# Editing a nanobody against a bacterial STAS domain protein

The target is a bacterial STAS domain-containing protein, or possibly one domain of it.

Target sequence: MLKITRVTGTGTTTLMVSGRIRAEELPDLRRSVEAEPTRDVVLDLSEVSLVDVEVVRFLLHCEMQGIRLAHCPAYVREWMVREKRPP

Starting nanobody (VHH): QVQLVESGGGLVQAGGSLRLSCAASGSISDLWGMGWYRQAPGKQREVVATSISEDYTYYADSVKGRFTISRDNDKNTVDLQMNNLKPEDTADYYCRAAELIPDGDLIDYWGQGTQVTVSS

Folding the sequences together gives this model.
């Protein structure tokens, strides 16, 4: 179950993301990210327990747009490394 | 220590072109991505273009079709070709490099900036 908590600071909005993030929850996560100015968003992944490949691809897209990932779990980062490489 | 050195800024008339270059001096053990940001007077810094691999490239809507980012992984350089420049492109342009560290986080390095002025 996906939970998103929004913490607004000076010039930065942090989205605290917790739980399981699956493809079916991705529209809610995407909507939360898109509701913020793109240059001012940090996704905190410290409490994320599970992701699927579509979420990994979304996180890559976030980083391309300048959105920061904080406390990205190692297995998620390793999957992102594999996913960004051409076959 | 890693330093980013930008070059290629200057004064150009509207409709003109400039090419910005950025090179990392020193050693980056695991380069995740490089990109260009800009900050105009009185505005917040904004992303212009980024590349995390040759197949994954992002452009801000305001520069799509006019700017091209290119990256040389062997030299740890990133260039920004800026065509059809407009006065609203006037800004300080900053190079960013992101290094992936073993705990899975990114460390950002920033250049000192290079000024681009587009006169009407």
């Amino acid at each position: 179950m996906l939970k998103i908590t929004r913490v607004t600071g000076t010039g930065t909005t942090t989205l605290m993301v917790s739980g399981r993030i699956r493809a079916e929850e991705l529209p809610d996560l995407r909507r939360s990210v898109e509701a913020e100015p793109t240059r001012d968003v940090v996704l905190d992944l410290s409490e994320v327990s599970l992701v699927d490949v579509e979420v990994v691809r979304f996180l890559l897209h976030c980083e391309m747009q300048g959105i920061r990932l904080a406390h990205c779990p190692a297995y998620v980062r390793e999957w992102m490394v594999r996913e960004k490489r051409p076959p | 220590q890693v330093q980013l050195v930008e070059s290629g800024g200057g004064l150009v008339q509207a409709g003109g072109s400039l090419r910005l270059s950025c090179a990392a001096s020193g050693s980056i053990s695991d380069l995740w991505g490089m990109g260009w940001y800009r900050q105009a007077p009185g505005k917040q810094r904004e992303v212009v273009a980024t590349s995390i691999s040759e197949d994954y490239t992002y452009y801000a809507d305001s520069v799509k079709g006019r700017f091209t980012i290119s990256r040389d992984n062997d030299k740890n350089t990133v260039d920004l070709q800026m065509n059809n420049l407009k006065p609203e492109d006037t800004a300080d342009y900053y190079c960013r490099a992101a290094e992936l560290i073993p705990d899975g986080d990114l460390i950002d390095y920033w250049g000192q900036g290079t000024q681009v002025t587009v006169s009407s």

The site spans helical target residues from L60 to Q65 and from R77 to V81, together with loop residues such as R39 and K84. Both chains are numbered sequentially, without an antibody numbering scheme. All structures and binding effects are computed, not measured. Each mutant is built on, and compared with, the best design so far, called the reference. Edited positions belong to the nanobody, and their contact partners to the target.

## Y58L

Carrying Y58L in CDR2, the complex is predicted to be less stable than the reference. The tyrosine rests against target M64 and Q65, whereas the mutant cannot be placed reliably. Leucine probably lacks the broad, flat face needed to cover these flexible side chains.

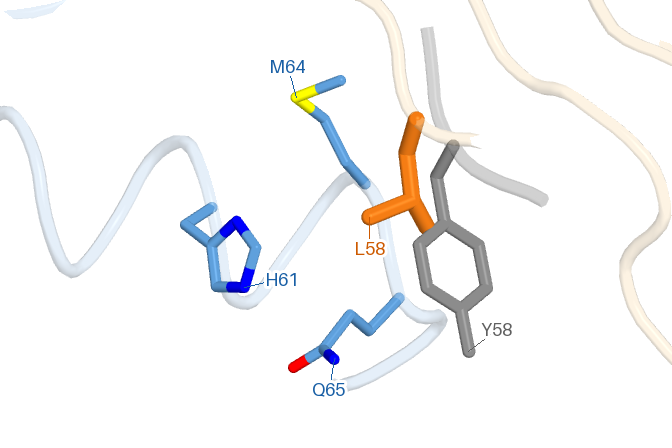
Y58L near target H61, M64 and Q65, with the old side chain gray, the new one orange and target residues blue, as in all close-ups. Only one of the repeated predictions is pictured each time, with dashes for its possible hydrogen bonds; the description keeps to bonds found in a majority of the models.

## W32D

With W32D in CDR1, the modelled complex seems far more loosely bound. The tryptophan touches target L60, R77, M80, V81 and K84, hydrogen-bonds to E63 and makes a backbone hydrogen bond with K84. No dependable pose emerges with aspartate, which would remove a large nonpolar surface and put negative charge near E63.

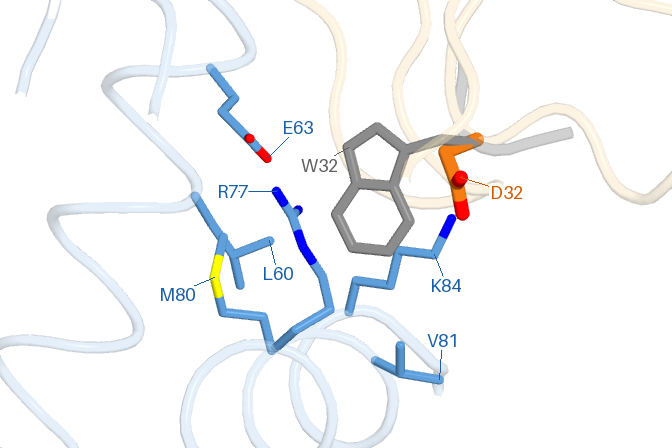
W32D, overlaid on the reference pose, with target L60, E63, R77, M80, V81 and K84.

## G104I

The G104I variant, edited in CDR3, is expected to bind much less tightly than the reference. The glycine backbone hydrogen-bonds to target R77, and the mutant's position is uncertain. A branched side chain may crowd this approach or disfavor a loop shape that glycine adopts easily.

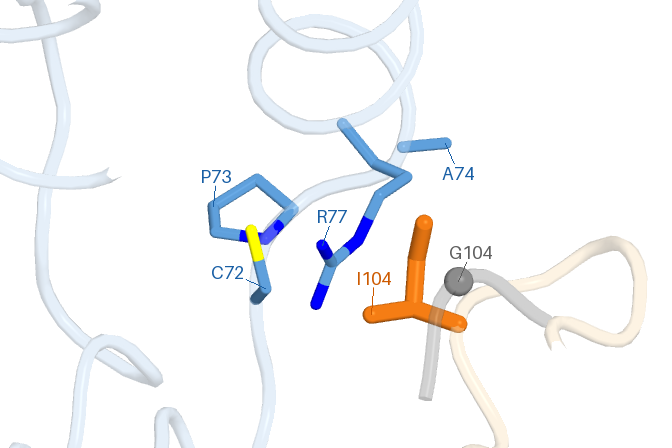
G104I, overlaid on the reference pose, with target C72, P73, A74 and R77.

## Y56W

The edit under evaluation is Y56W in CDR2, and the result is predicted to be a far looser binder than the reference. The tyrosine lies against target M64 and K84, while the mutant finds no convincing placement. Aromatic character alone appears insufficient, perhaps because the wider indole does not fit.

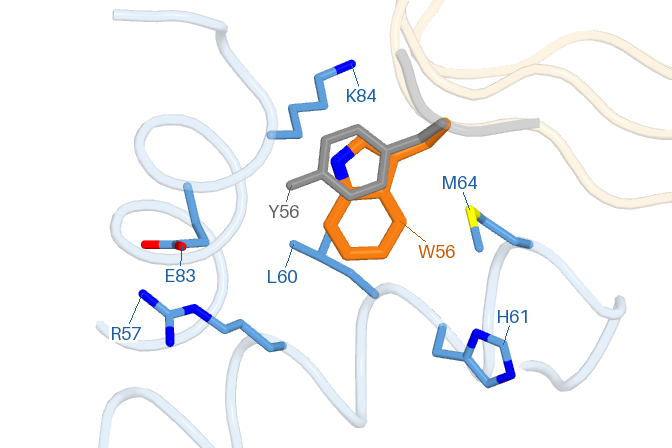
Y56W, overlaid on the reference pose, with target R57, L60, H61, M64, E83 and K84.

## I52E+L100A+G104A+L106K

In the computational screen, I52E+L100A+G104A+L106K is predicted to weaken binding greatly. In the reference, I52 of CDR2 contacts target M64 and forms a backbone hydrogen bond with K84, while the three CDR3 residues meet R77. The mutant has no trustworthy pose. Lost nonpolar packing and a lysine near R77 are plausible causes, but no edit can be singled out.

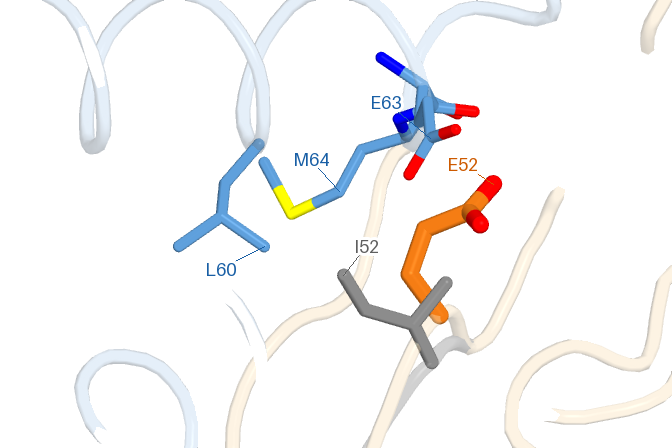
I52E, overlaid on the reference pose, with target L60, E63 and M64.

## D55V

In terms of predicted binding, D55V in CDR2 is a step backward from the reference. The aspartate only grazes target P86, yet the valine mutant cannot be positioned with confidence. So marginal a contact does not explain the loss.

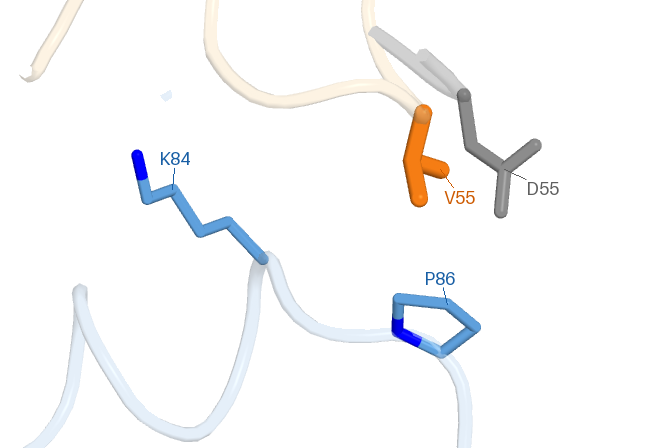
D55V, overlaid on the reference pose, with target K84 and P86.

## D103N

Carrying D103N in CDR3, the modelled complex appears about as stable as the reference. The aspartate just brushes target C72, and the asparagine makes no lasting contact, although nanobody I52 gains packing against K84. The charge here seems to matter little. The starting design remains the reference.

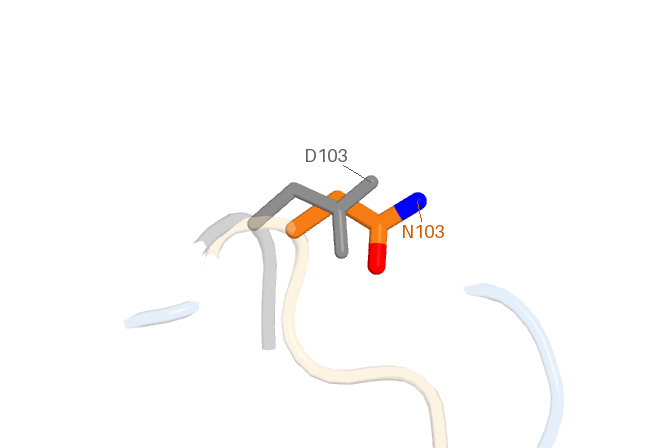
D103N, with no target residue close enough to be drawn.

## L31I+I52F+Y56F+L106I

With L31I+I52F+Y56F+L106I, the complex is predicted to be much more loosely bound. Beforehand, L31 in CDR1 skims target K84, I52 and Y56 in CDR2 engage M64 and K84, and L106 in CDR3 leans on R77. Afterward, the binding mode is unresolved. The edits preserve hydrophobic character, which suggests that shape or the tyrosine hydroxyl matters, though their effects cannot be separated.

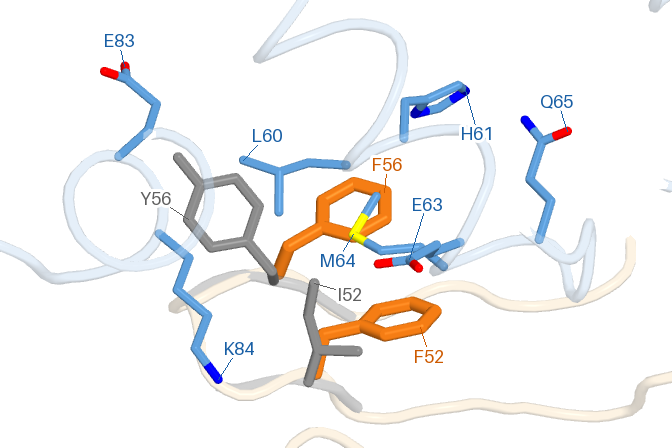
Y56F and I52F, overlaid on the reference pose, with target L60, H61, E63, M64, Q65, E83 and K84.

## I52L

The I52L variant, edited in CDR2, is expected to bind more tightly than the reference. Leucine retains the M64 contact and the backbone hydrogen bond to target K84, and also packs against K84. Moving the branch one carbon outward may help it reach the nonpolar stem of that lysine. This mutant becomes the reference.

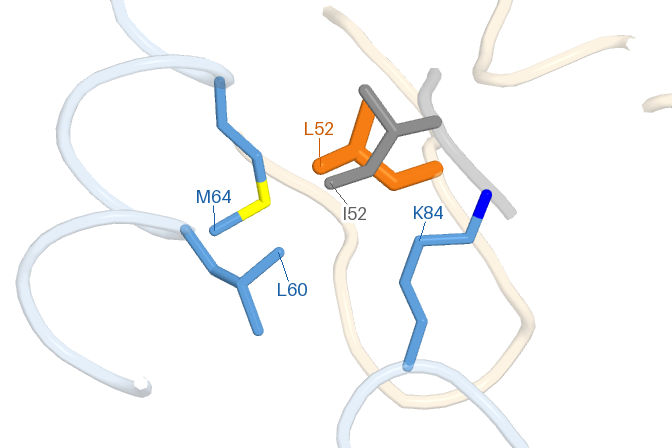
I52L with target L60, M64 and K84.

## L106N

Evaluated next is L106N in CDR3, which yields a much looser predicted binder than the reference. Leucine lies against target R77, and the asparagine mutant has no well-defined pose. An amide of similar size is probably a poor partner for the hydrocarbon portion of arginine.

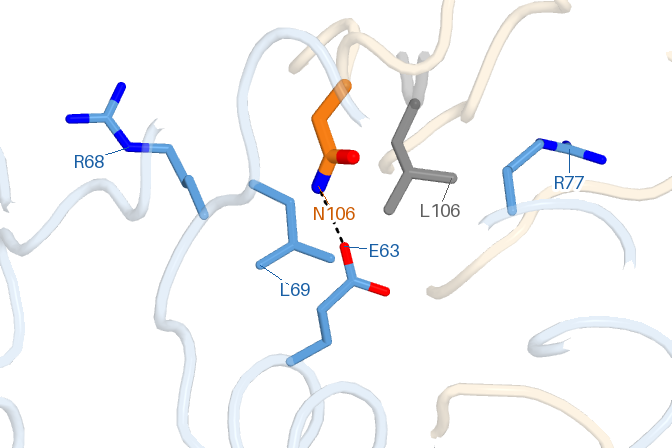
L106N with target E63, R68, L69 and R77.

## Y56N

In the screen, Y56N in CDR2 is predicted to weaken binding. In the current reference, the tyrosine contacts target L60, H61, M64, E83 and K84 and hydrogen-bonds to E83. Asparagine only brushes H61, E83 and K84, and seems too small to span this surface.

Nearby, nanobody L52 loses its backbone hydrogen bond to K84 while L31 gains one. New packing of T50 against M64 and L52 against L60 apparently does not compensate.

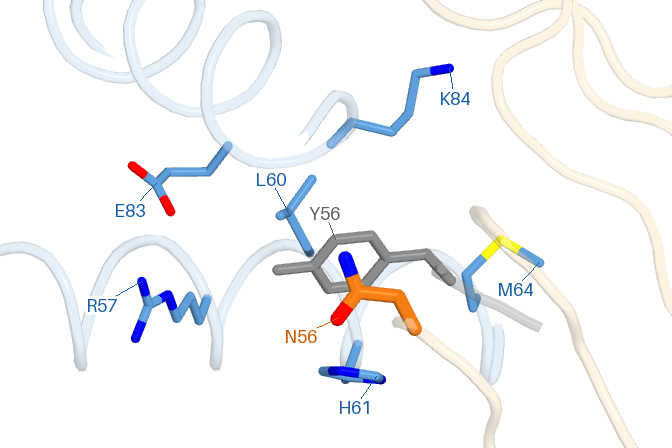
Y56N with target R57, L60, H61, M64, E83 and K84.

## L106K

For predicted binding, L106K in CDR3, now on its own, is a large step backward from the reference. Leucine's packing against target R77 gives way to an uncertain pose. Lysine offers a hydrocarbon stem, but it is unbranched and would bring positive charge close to the arginine.

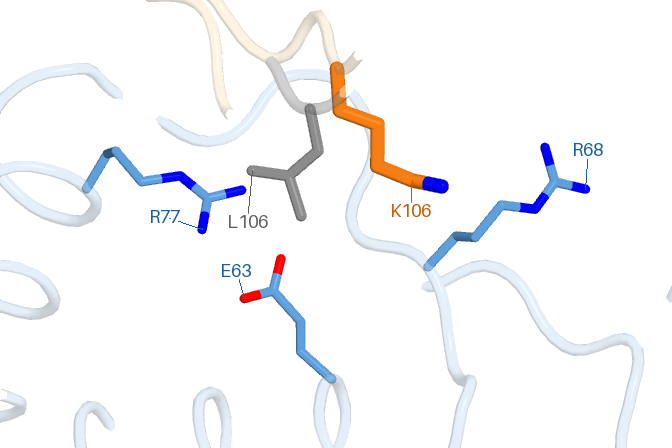
L106K, overlaid on the reference pose, with target E63, R68 and R77.

## L106V

Carrying L106V in CDR3, the complex appears far less stable in the model than the reference. Valine is nonpolar like the leucine that meets target R77, yet no reliable placement results. Together with the asparagine and lysine mutants, this suggests a need for leucine's reach and shape as well as its hydrophobicity.

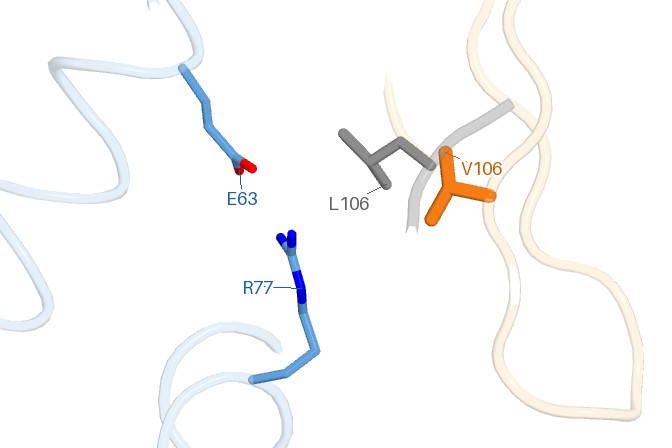
L106V, overlaid on the reference pose, with target E63 and R77.

## G33L

With G33L in CDR1, the modelled complex seems more tightly bound. Glycine has no persistent target contact, whereas leucine packs against M64, plausibly filling spare room beside the methionine. Nanobody Y56 trades its L60 contact and E83 hydrogen bond for packing against R85 and P86, and S53 loses a hydrogen bond to the K84 backbone. G33L joins I52L in the reference.

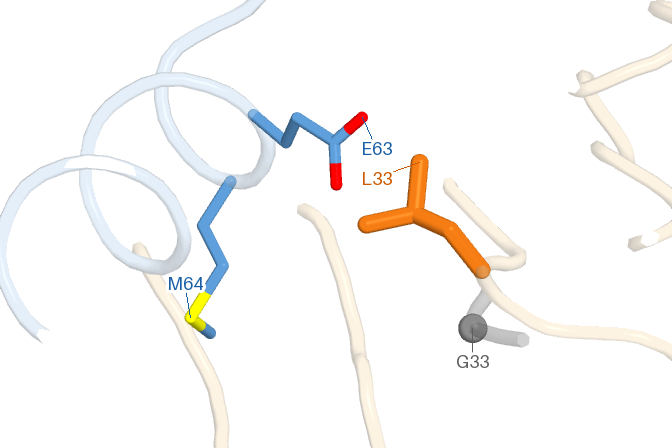
G33L with target E63 and M64.

## L33Y+Y58W+L100R+D103N

The L33Y+Y58W+L100R+D103N variant, edited in all three CDRs, is expected to bind less tightly than the reference. It adopts a different pose. Y33 keeps the contact with target M64 and adds a hydrogen bond to Q65. Position 58 leaves M64 and Q65 for R30, E34 and H61, hydrogen-bonding to E34.

Where L100 meets R77, R100 instead lies along K84, R85 and P86 and hydrogen-bonds to the E83 and R85 backbones. N103 lacks the aspartate's faint contact with A74. The new hydrogen bonds apparently do not repay the lost packing, although no single edit can be blamed.

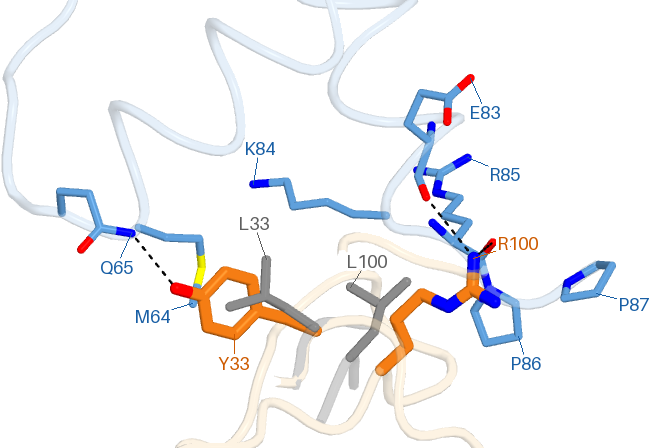
L100R and L33Y, with the old binder overlaid on the new pose, near target M64, Q65 and E83 to P87.

## Y56H

Under evaluation here is Y56H in CDR2, and the outcome is a looser predicted binder than the reference. The tyrosine now hydrogen-bonds to target H61 and touches H61, M64 and K84 to P87. Histidine meets only K84, through packing and a hydrogen bond to its backbone. With tryptophan and asparagine also disfavored, tyrosine's particular size and hydroxyl seem best matched to this surface.

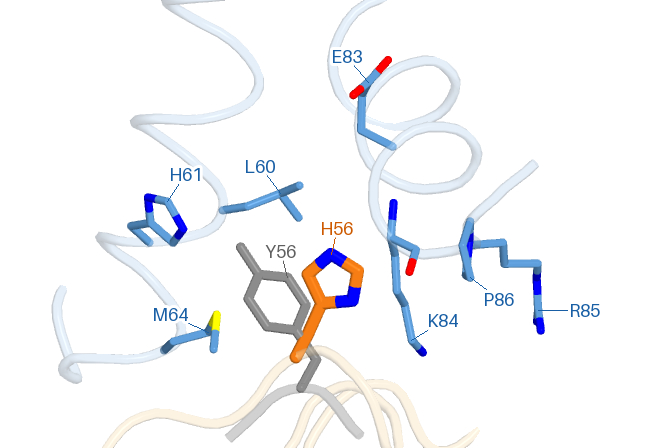
Y56H with target L60, H61, M64 and E83 to P86.

## T50V+S53Y+D55W+I101L

In the screen, T50V+S53Y+D55W+I101L is predicted to strengthen binding. In CDR2, V50 packs against target M64 in place of threonine's hydrogen bond to that residue's backbone. Y53 grazes V81, where serine has no stable contact. W55 lies along K84, R85 and P86, whereas aspartate only skims P86. Position 101 in CDR3 makes no lasting contact either way.

Elsewhere, framework Y37 gains a hydrogen bond to the M64 backbone and Y58 gains packing against H61. W32 exchanges its E63 hydrogen bond for packing and loses M80 and K84.

A broad indole should suit proline and the long stems of lysine and arginine, offering a surface that the earlier valine lacks. However, no mutant isolates its contribution. All four edits enter the reference.

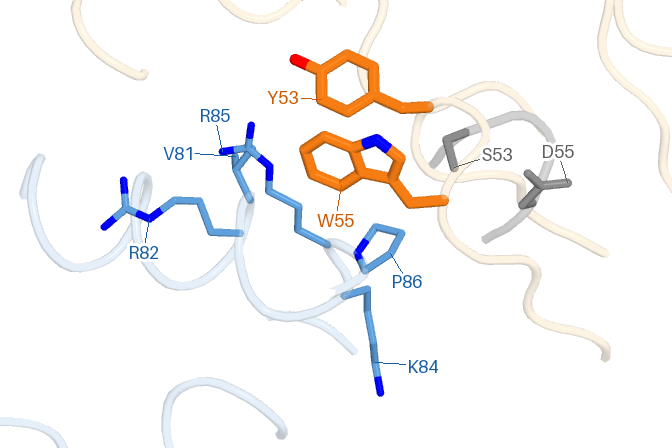
D55W and S53Y, with the old binder overlaid on the new pose, near target V81, R82, K84, R85 and P86.

## D30R

In terms of computed binding, D30R in CDR1 is a setback relative to the reference. Aspartate has no consistent target contact, and arginine only brushes V81. Nanobody Y53 gains packing against V81 as L100 loses it, and W55 gains a hydrogen bond to the K84 backbone. These shifts do not clearly explain the result, though added positive charge may be unwelcome beside this basic surface.

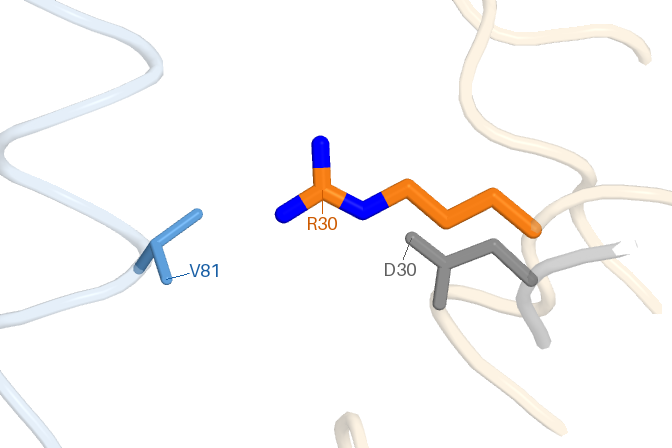
D30R with target V81.

## V50A+L52R+Y53W+L100I

Carrying V50A+L52R+Y53W+L100I, the complex is predicted to be far less stable than the reference. In the reference's CDR2, V50 contacts target M64, L52 contacts L60, M64 and K84, and Y53 skims V81. L100 in CDR3 rests against R77 and V81. The mutant cannot be placed credibly. Reduced packing around M64 and an arginine near K84 are possible causes that remain untested individually.

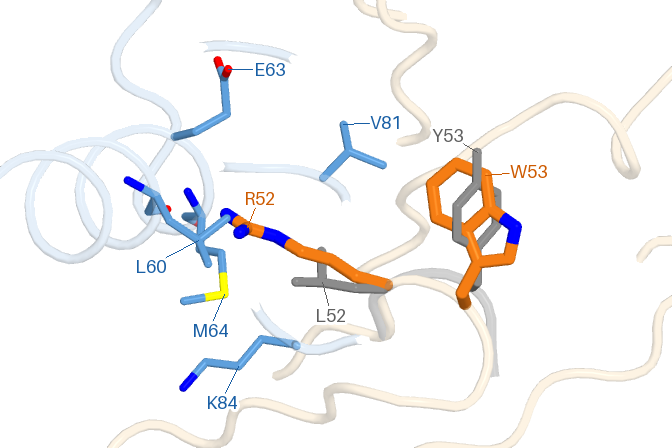
L52R and Y53W, overlaid on the reference pose, with target L60, E63, M64, V81 and K84.

## The best design and what the target favors

The best design carries G33L+T50V+I52L+S53Y+D55W+I101L. It is predicted to bind far more tightly than the starting nanobody, and its modelled interface is of moderate confidence.

Final sequence: QVQLVESGGGLVQAGGSLRLSCAASGSISDLWLMGWYRQAPGKQREVVAVSLYEWYTYYADSVKGRFTISRDNDKNTVDLQMNNLKPEDTADYYCRAAELLPDGDLIDYWGQGTQVTVSS

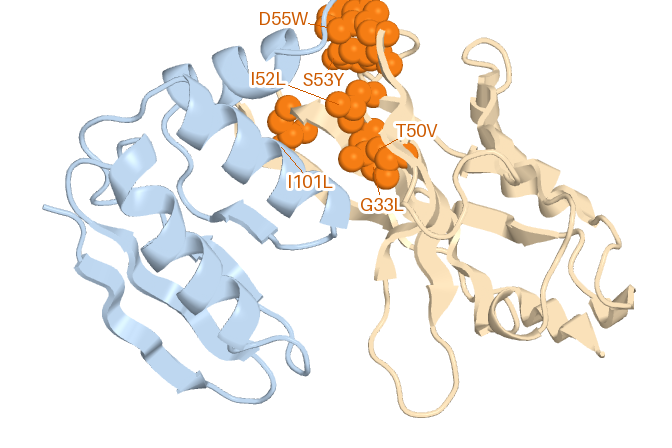
The whole final complex, with the target pale blue, the binder pale orange and side chains that differ from the start as orange spheres.

The predictions favor a nonpolar and aromatic enclosure around target M64, formed by nanobody L33, V50, L52, Y56 and Y58. Single edits support leucine at 33 and 52 and tyrosine at 56 and 58. Alongside, the large ring of W32 covers target L60, E63 and V81. W55 covers the K84 to P86 loop, although it and V50 are supported only as part of a combination.

At target R77, the predictions favor leucine at nanobody position 106 and glycine at 104, whose backbone supplies a hydrogen bond. L100 adds packing against R77 and V81. Further hydrogen bonds link nanobody Y37 to the M64 backbone, Q44 to the P37 and T38 backbones, R96 to the E63 backbone and Y58 to Q65.

The models disfavor aspartate at 32, valine at 55, isoleucine at 104 and arginine at 30, as well as every tested replacement of Y56, Y58 and L106. Removing the charge at 103 has little predicted effect. Overall, the predictions favor closely fitted hydrophobic and aromatic side chains, and argue against adding positive charge or assuming that similar residues are interchangeable.